A surface that mixes charges of both signs with exposed nonpolar side chains poses an awkward chemical problem. A binder must compensate each charged group that it strips of water, keep like charges apart, and fit the nonpolar surface in between. The site considered here, on a bacterial transcriptional activator domain-containing protein from Actinomycetes, is of this kind, and the binder is an antibody Fv.

The target sequence, possibly a single domain of the protein, is: MRHLAMSYARSGRTGDAEALFVRLLMLDPYDERVHRSRVRTLLRAGRHGEARRAFARWAHAMAEIDAPVPDAEMLPARALPPPL

The starting Fv is: VH: EVQLVESGPALVKPTQTLTLTCSFSGFSLSTTDFIVSWIRQPPGKALEWLALISFVKPPKYITYSSSLKTRLTISKDTSKSQVVLTMTNMDPVDTATYYCARSPPGSRRDGRALDLWGRGTLVTVSS VL: QPVLTQPPSASGTPGQRVTISCSGSSSNIGSYIVSWYQQVPGTAPKLLIYGNSKRPSGVPDRFSGSKSATSASLAISGLQSEDEADYYCAAYDSSLEEWLVFGGGTKLTVL

Folding the sequences together gives this model.
Amino acid sequence: MRHLAMSYARSGRTGDAEALFVRLLMLDPYDERVHRSRVRTLLRAGRHGEARRAFARWAHAMAEIDAPVPDAEMLPARALPPPL
Amino acid sequence: EVQLVESGPALVKPTQTLTLTCSFSGFSLSTTDFIVSWIRQPPGKALEWLALISFVKPPKYITYSSSLKTRLTISKDTSKSQVVLTMTNMDPVDTATYYCARSPPGSRRDGRALDLWGRGTLVTVSS
Amino acid sequence: QPVLTQPPSASGTPGQRVTISCSGSSSNIGSYIVSWYQQVPGTAPKLLIYGNSKRPSGVPDRFSGSKSATSASLAISGLQSEDEADYYCAAYDSSLEEWLVFGGGTKLTVL
């Protein structure tokens, strides 16, 4: 399923890829490979607001299991919260 | 003052099981979320991470080096302020200085940086 | 296998600026925070840089860290003889699922 989602992502079928990523995360909410692929797919598609929210879910899931939390610096400035 | 001290045998024969103890003082195992790791360094070589145990959450927060996981067990004894590492089937290539180290609260966002290290204990595996 | 690659050695004279590189991949430096450790010969490592670029209390501001893409860099300005040590980068690697992968280390010699 993840390989099919990646195939959709590479072909620009972002909506189809997203649907599969969501299903994969319903099966395993802590699958870091799926979280990372989802964020990268949204970033590649220019969907920065969605990428920021997906990144937050990834970071939260990793924190729940005491796993390394991804670095927000992997996001472009457009996907980060505005500075205060 | 916060300190970590490694203890264990200086000499181990091949095939024996190594048991190392990390003792700490100056912080509580029951009231602070932190992580204890074991790291080793063969003479003249690079650092190698072995295992960690978290003091906040249930057993899912124990992880091991993927290449050594079948030989490693990490546990804690909060009543003694100790973490114990056990490594089975020792071989001469396991000769190294073994360190314990701590990641402080909030270290999850810092890539689990090891801000406090013990002095290390040299373990020689010789037939 | 993705490994953090450092030059095995570096050198400089007192007062100079030196940089030590750490090359990784998207599974480690590209996605996760980098830390740096200094190890003076015969001693335990100590934390030098955390959170990519932050210094712990007691580390002089002549030590600085940065990262870009899948590489990290440690810079030492105003080089001093006491800076002669081994330097290690470290990060999580998601493909190996290794909590902390260390680079091979760089031996810095102060000439």

None of these binders has been made or assayed, and all structures and binding effects are computed. Numbering runs sequentially along each chain and follows no antibody scheme. Binder residues are marked VH or VL, and the parent sequence is always the best design so far.

The site comprises a target loop, D66 to D71, and neighbouring helices bearing E32, R33, R36, R40, W58, A63, E73 and M74. In the starting model, VH S54, Y61, R108 and R112 gather around target D66. VL Y32, Y92 and W99 cover target P68, while VL S31, I33, N52 and K67 engage target D71.

Here VL S31->R/N52->H is examined. Predicted binding is greatly diminished by it. In the parent sequence, VL S31 pairs its backbone with that of target D71, and VL N52 hydrogen-bonds to target D71 and E73. The mutant cannot be placed reliably on the target. Repulsion of the new arginine by target R36 and R40 is plausible, as is loss of the asparagine's bonds. Neither mutation is kept.

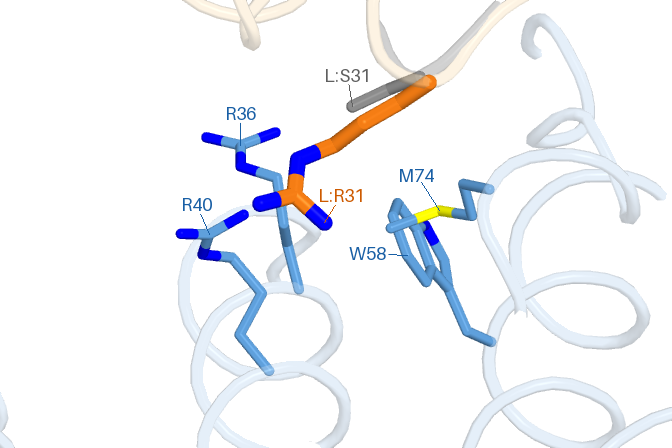
VL S31->R is overlaid on the parent pose near target R36, R40, W58 and M74, with the old side chain gray, the new one orange and target residues blue. Dashes in these pictures mark polar contacts in a single prediction; the text follows the consensus of the predictions, so the two can differ.

The change of VH T32->S with VL S31->D/Y32->F seems to help predicted binding. VL D31 keeps the backbone bond to target D71, adds salt bridges to R36 and R40, and rests against M74. VL F32 gives up the tyrosine's hydrogen bond to target E32, but still covers P68 to P70 and now meets W58. VH position 32 makes no persistent contact before or after. Better matching of charge and nonpolar surface probably explains the gain, although no mutation is isolated. All three enter the parent sequence.

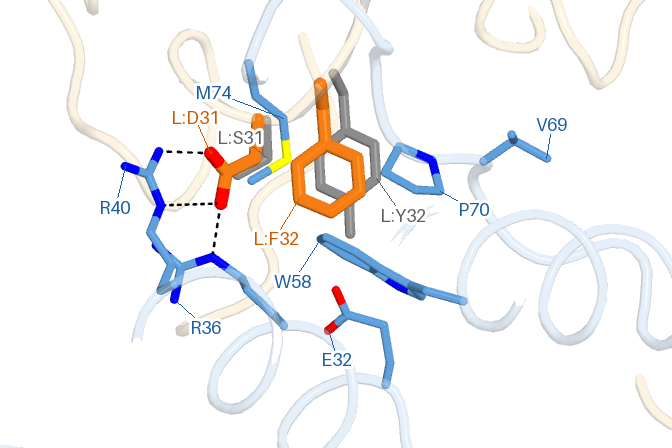
VL S31->D/Y32->F is shown with target E32, R36, R40, W58, P70 and M74.

When it comes to VL S27->G/D31->A/F32->L, modelled binding gets much worse. VL S27 only grazes target R36, but alanine cannot replace the salt bridges of VL D31, and leucine lacks the flat ring that VL F32 lays against target W58 and the loop prolines. No dependable complex emerges, so these losses are inferred.

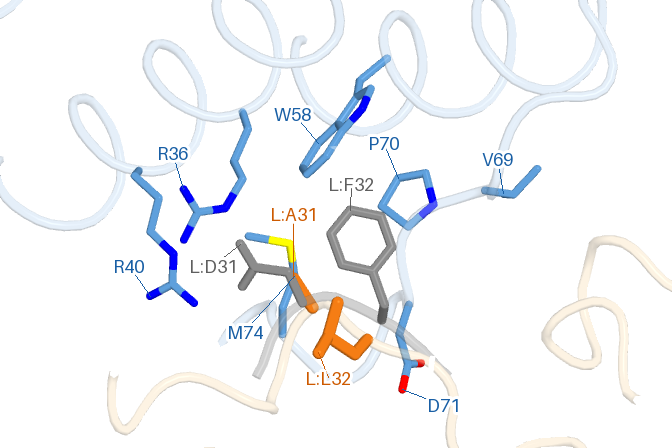
VL D31->A/F32->L is overlaid on the parent pose beside target R36, R40, W58 and P70.

Here VL D31->R/E97->N is examined, and computed binding is sharply diminished. The parent sequence pairs VL D31 with target R36 and R40, and VL E97 with target R33. Reversing one charge and removing the other would leave this basic patch without its partners, which may be why the mutant finds no settled position.

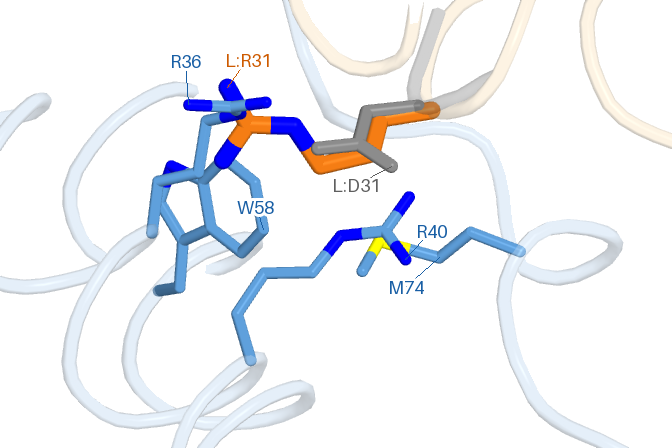
VL D31->R is overlaid on the parent pose near target R36, R40, W58 and M74.

The VL F32->L/Y92->K/S94->R change is predicted to hurt badly. VL F32 and Y92 both lie against target P68, while VL S94 sits at the fringe of target E32 and R36. The mutant's geometry is uncertain, but it removes aromatic rings well suited to proline and adds positive charge near a target arginine, and either could be costly.

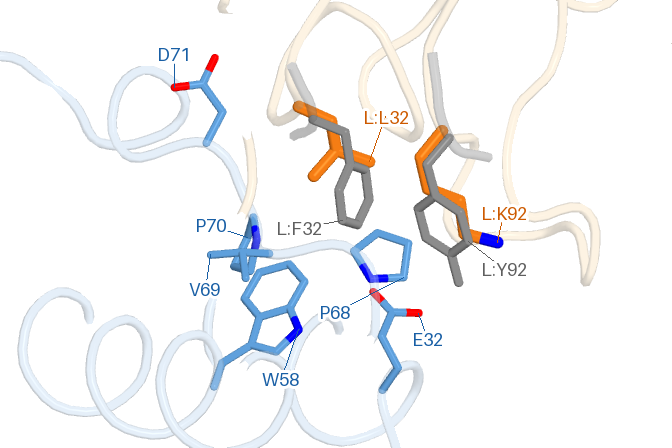
VL F32->L/Y92->K is overlaid on the parent pose with target E32, W58 and P68 to D71.

With VH P59->L and VL S26->I/S95->R, predicted binding gets worse. In the parent sequence, VH P59 leans on target I65, VL S26 hydrogen-bonds to target R36, and VL S95 has no lasting contact. Isoleucine offers the arginine no hydroxyl, which may contribute, although the new contacts cannot be assigned with confidence.

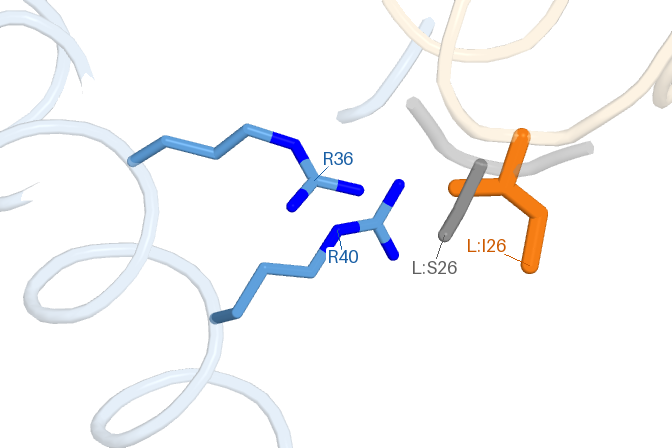
VL S26->I is shown beside target R36 and R40.

Here VH V56->Y is examined together with VL W99->T. Expected binding is strongly diminished. VH V56 abuts target D66, and VL W99 spreads over target A67 and P68. With no trustworthy model of the mutant complex, two explanations remain open: tyrosine may crowd the loop, or the small threonine may leave it uncovered.

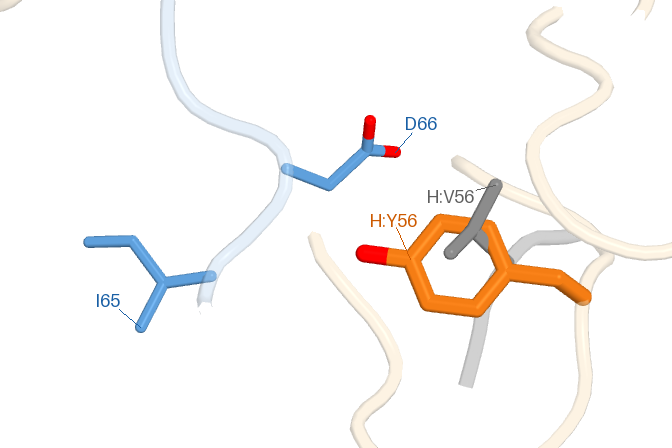
VH V56->Y is overlaid on the parent pose next to target I65 and D66.

The change of VH K60->M with VL D31->Y seems to hurt predicted binding severely. VH K60 rests on target I65, a contact that methionine could in principle preserve. Tyrosine, however, puts a bulky neutral ring where VL D31 balances target R36 and R40. This is the likelier cause, though the mutant's placement is unresolved.

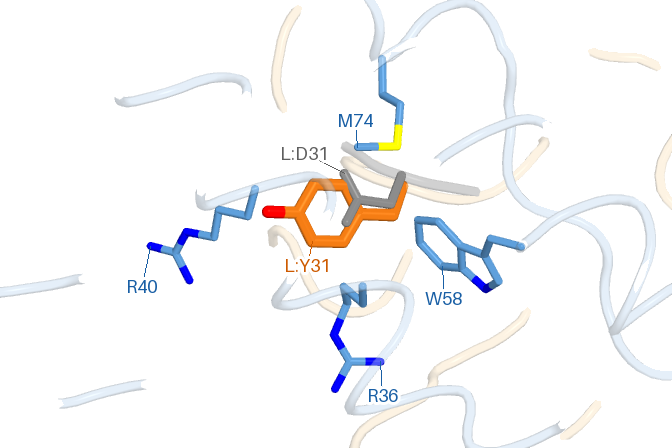
VL D31->Y is shown among target R36, R40, W58 and M74.

Now, when it comes to VH S54->D with VL G30->L, computed binding gets far worse. Both original residues are peripheral, VH S54 brushing target D66 and VL G30 brushing target R40 and M74. No clear binding mode remains. The aspartate may repel target D66, and leucine may not fit the space or backbone shape available to glycine.

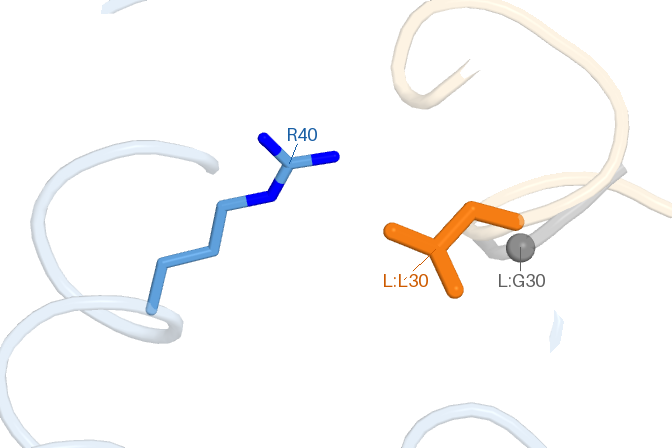
VL G30->L is shown next to target R40.

Here VH R108->K is examined with VL S27->E/D31->R, and predicted binding is greatly diminished. VH R108 only skims target A63, D66 and V69, as VL S27 does target R36. The mutant has no reliable orientation, but suspicion falls on VL R31, which would face the target arginines with a like charge. The added glutamate does not rescue the combination.

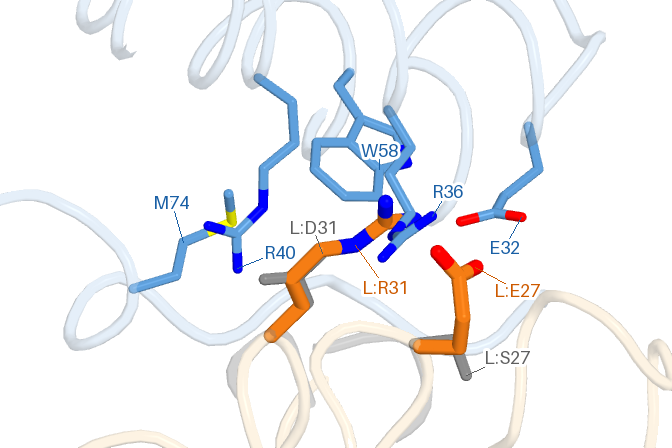
VL S27->E/D31->R is overlaid on the parent pose near target E32, R36, R40, W58 and M74.

The VL S26->F/D31->E/S94->T change seems to hurt modelled binding a great deal. Phenylalanine removes the hydroxyl that VL S26 offers target R36, glutamate lengthens the acid facing target R36 and R40, and threonine adds bulk near target E32. No convincing complex forms, so retaining the negative charge is evidently not enough in this combination.

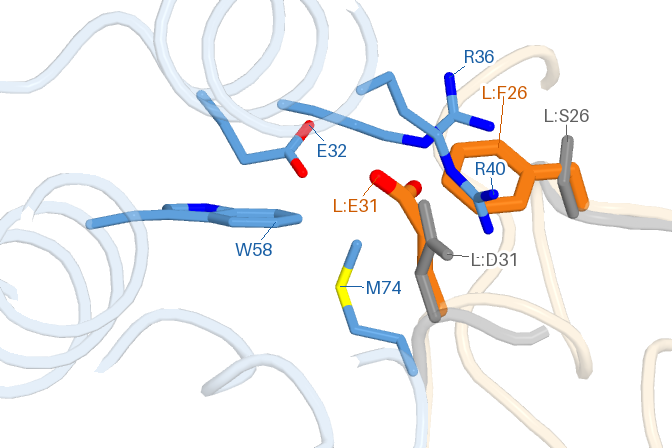
VL S26->F/D31->E is overlaid on the parent pose with target E32, R36, R40, W58 and M74.

For VH R112->K with VL D31->E/N52->S, predicted binding gets worse. VH K112 hardly reaches target D66, with which the arginine forms a salt bridge. VL E31 keeps the bridge to target R40 and the backbone bond to D71, but merely lies against R36. VL S52 loses the asparagine's hydrogen bonds to target D71 and E73. New bonds from VL S26 to target R40 and VL S94 to target R36 do not compensate. These conservative exchanges suggest that side-chain length and shape matter alongside charge.

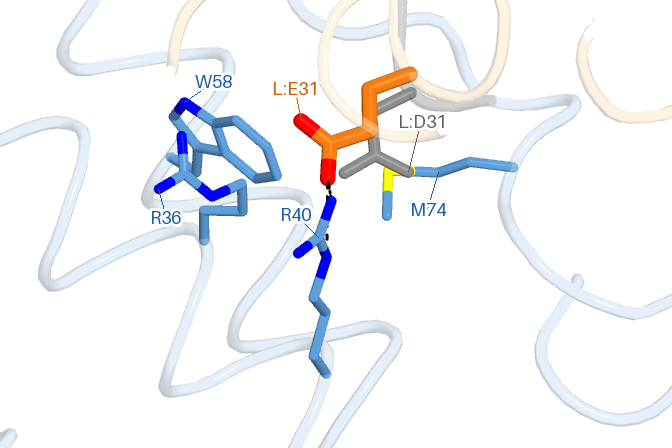
VL D31->E is shown with target R36, R40, W58 and M74.

Here VH I35->K/S54->G is examined with VL S26->W. Computed binding is diminished. VH K35 turns a marginal contact with target D66 into a salt bridge, but VH R112 loses its own bridge, and VH V56 and G54 no longer lie against that aspartate. VL W26 trades hydrogen bonding to target R36 for packing against R40. The lysine may simply displace an existing partner of target D66.

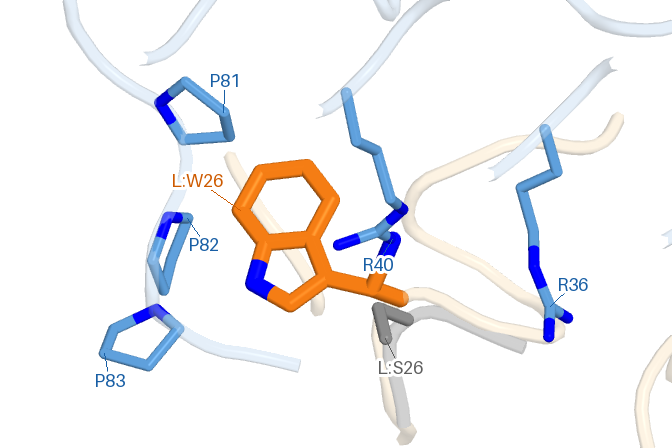
VL S26->W is shown with target R36, R40 and P81 to P83.

The change of VH R109->K with VL D31->G is predicted to hurt badly. VH R109 has no stable contact, whereas glycine removes the VL side chain that engages target R36, R40 and M74, and may also loosen its loop. The mutant cannot be positioned with confidence, but the missing aspartate is the more probable cause.

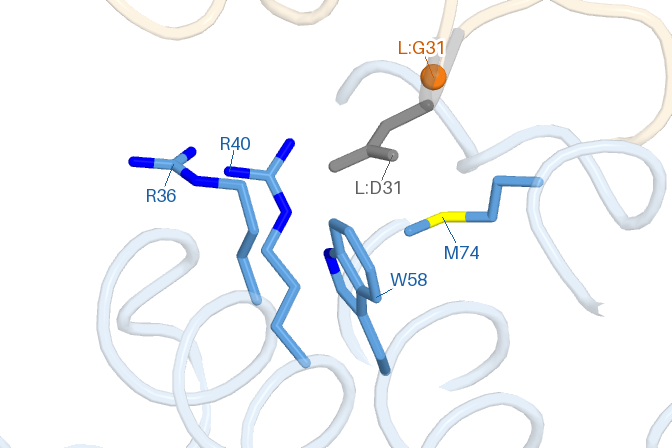
VL D31->G is shown near target R36, R40, W58 and M74.

Now, when it comes to VH R108->G with VL S94->A, predicted binding gets far better. Where the arginine makes only glancing contact, the backbone of VH G108 hydrogen-bonds to target D66 and to the backbone of V69. The backbones of VH G106 and S107 also bond to target D66, and VH R112 gains a bond to its main chain. VL A94 settles against target R36, which serine scarcely reaches. Glycine plausibly lets CDR-H3 close around the aspartate, although the alanine's share cannot be separated. Both mutations join the parent sequence.

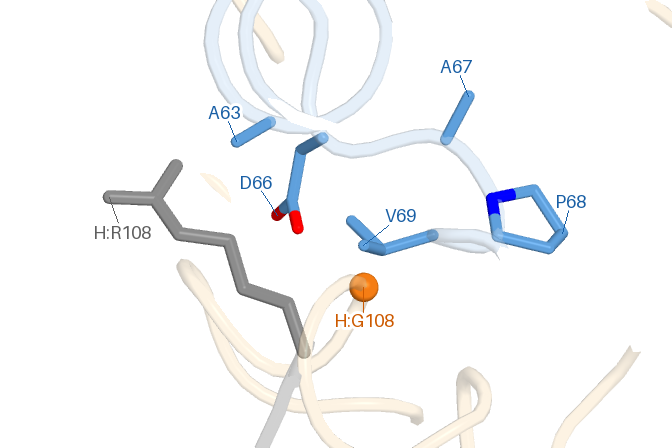
VH R108->G is shown with target A63 and D66 to V69.

Here VH R109->N is examined with VL F32->I, and expected binding is sharply diminished. In the new parent sequence, VH R109 lightly touches target A63 and V69, while VL F32 sits among target R36, W58 and P70. A branched isoleucine probably cannot reproduce the ring's fit, though no firm model of the complex confirms this.

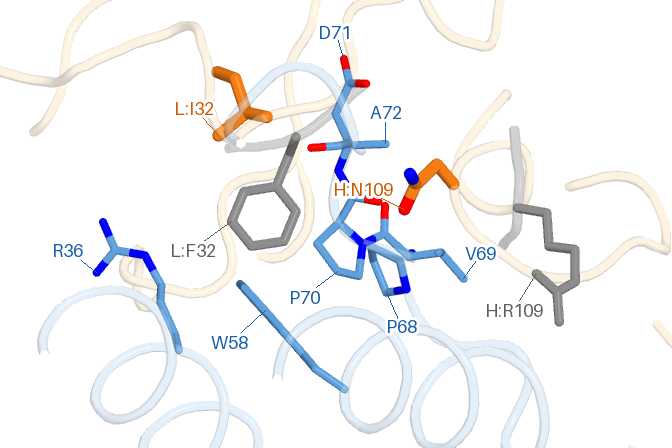
VL F32->I and VH R109->N are overlaid on the parent pose with target R36, W58 and P68 to A72.

The change of VH G108->R with VL D31->P seems to hurt computed binding severely. Restoring arginine presumably disrupts the backbone bonds of VH G108 to target D66 and V69. Proline removes the charge facing target R36 and R40 and constrains the backbone that pairs with D71. Earlier parent sequences adopt a defined position despite VH R108 and this mutant does not, which suggests that proline adds its own penalty.

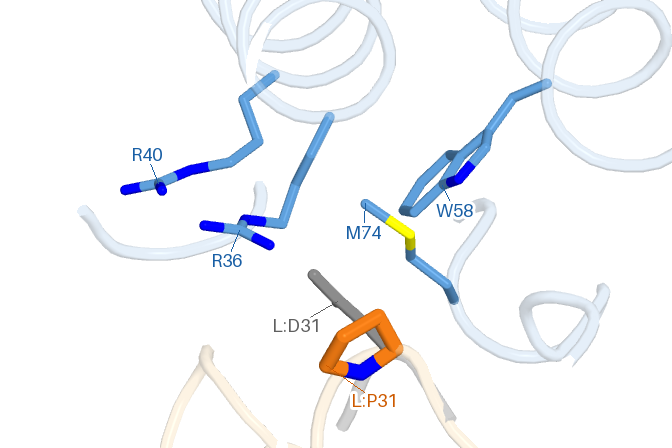
VL D31->P is shown beside target R36, R40, W58 and M74.

With VH G106->S and VL G30->A/Y92->F, predicted binding gets much worse. VH G106 bonds through its backbone to target D66, VL G30 grazes target M74, and VL Y92 hydrogen-bonds to target E32. Phenylalanine lacks the necessary hydroxyl, and replacing either glycine could strain a loop. Without a credible bound structure, the contacts cannot establish why such small changes cost so much.

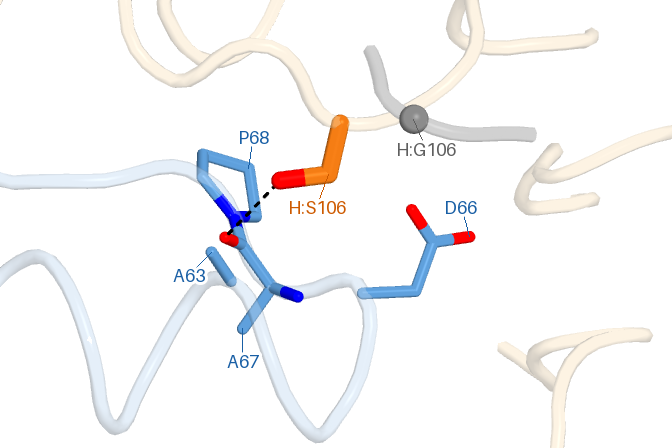
VH G106->S is shown with target A63, D66, A67 and P68.

The best design overall carries VH T32->S/R108->G and VL S31->D/Y32->F/S94->A. It is predicted to bind far better than the starting Fv, and its interface is modelled with moderate confidence.

Its sequence is: VH: EVQLVESGPALVKPTQTLTLTCSFSGFSLSTSDFIVSWIRQPPGKALEWLALISFVKPPKYITYSSSLKTRLTISKDTSKSQVVLTMTNMDPVDTATYYCARSPPGSGRDGRALDLWGRGTLVTVSS VL: QPVLTQPPSASGTPGQRVTISCSGSSSNIGDFIVSWYQQVPGTAPKLLIYGNSKRPSGVPDRFSGSKSATSASLAISGLQSEDEADYYCAAYDASLEEWLVFGGGTKLTVL

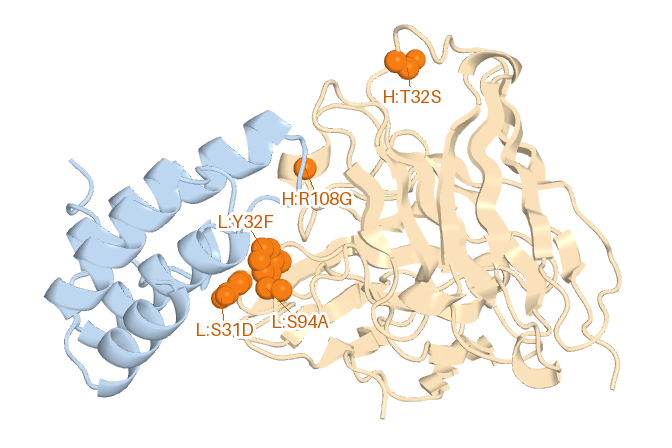
The final complex is shown with the target pale blue, the binder pale orange and side chains that differ from the start as orange spheres.

The predictions favor a binder that meets each part of the site with different chemistry, although mutations are always combined and individual preferences are therefore inferred. The basic patch calls for acids, with aspartate at VL 31 facing target R36 and R40 and glutamate at VL 97 facing target R33, while a small alanine at VL 94 fits alongside. Target W58, P68 and P70 suit the aromatic rings of VL F32, Y92 and W99, with the tyrosine also bonding to target E32. Target D71 is held by VL N52, K67 and I33 and the backbone of VL D31. Target D66 is best served by VH R112 together with the backbone of VH 106 to 108, with glycine at both ends of that stretch.

The same predictions argue against positive, neutral or longer replacements for VL D31, aliphatic substitutes for the aromatic rings, and added bulk at VL S26, VL G30 or VH G106 and G108. At target D66, they favor a close approach by the binder's backbone over additional positive side chains.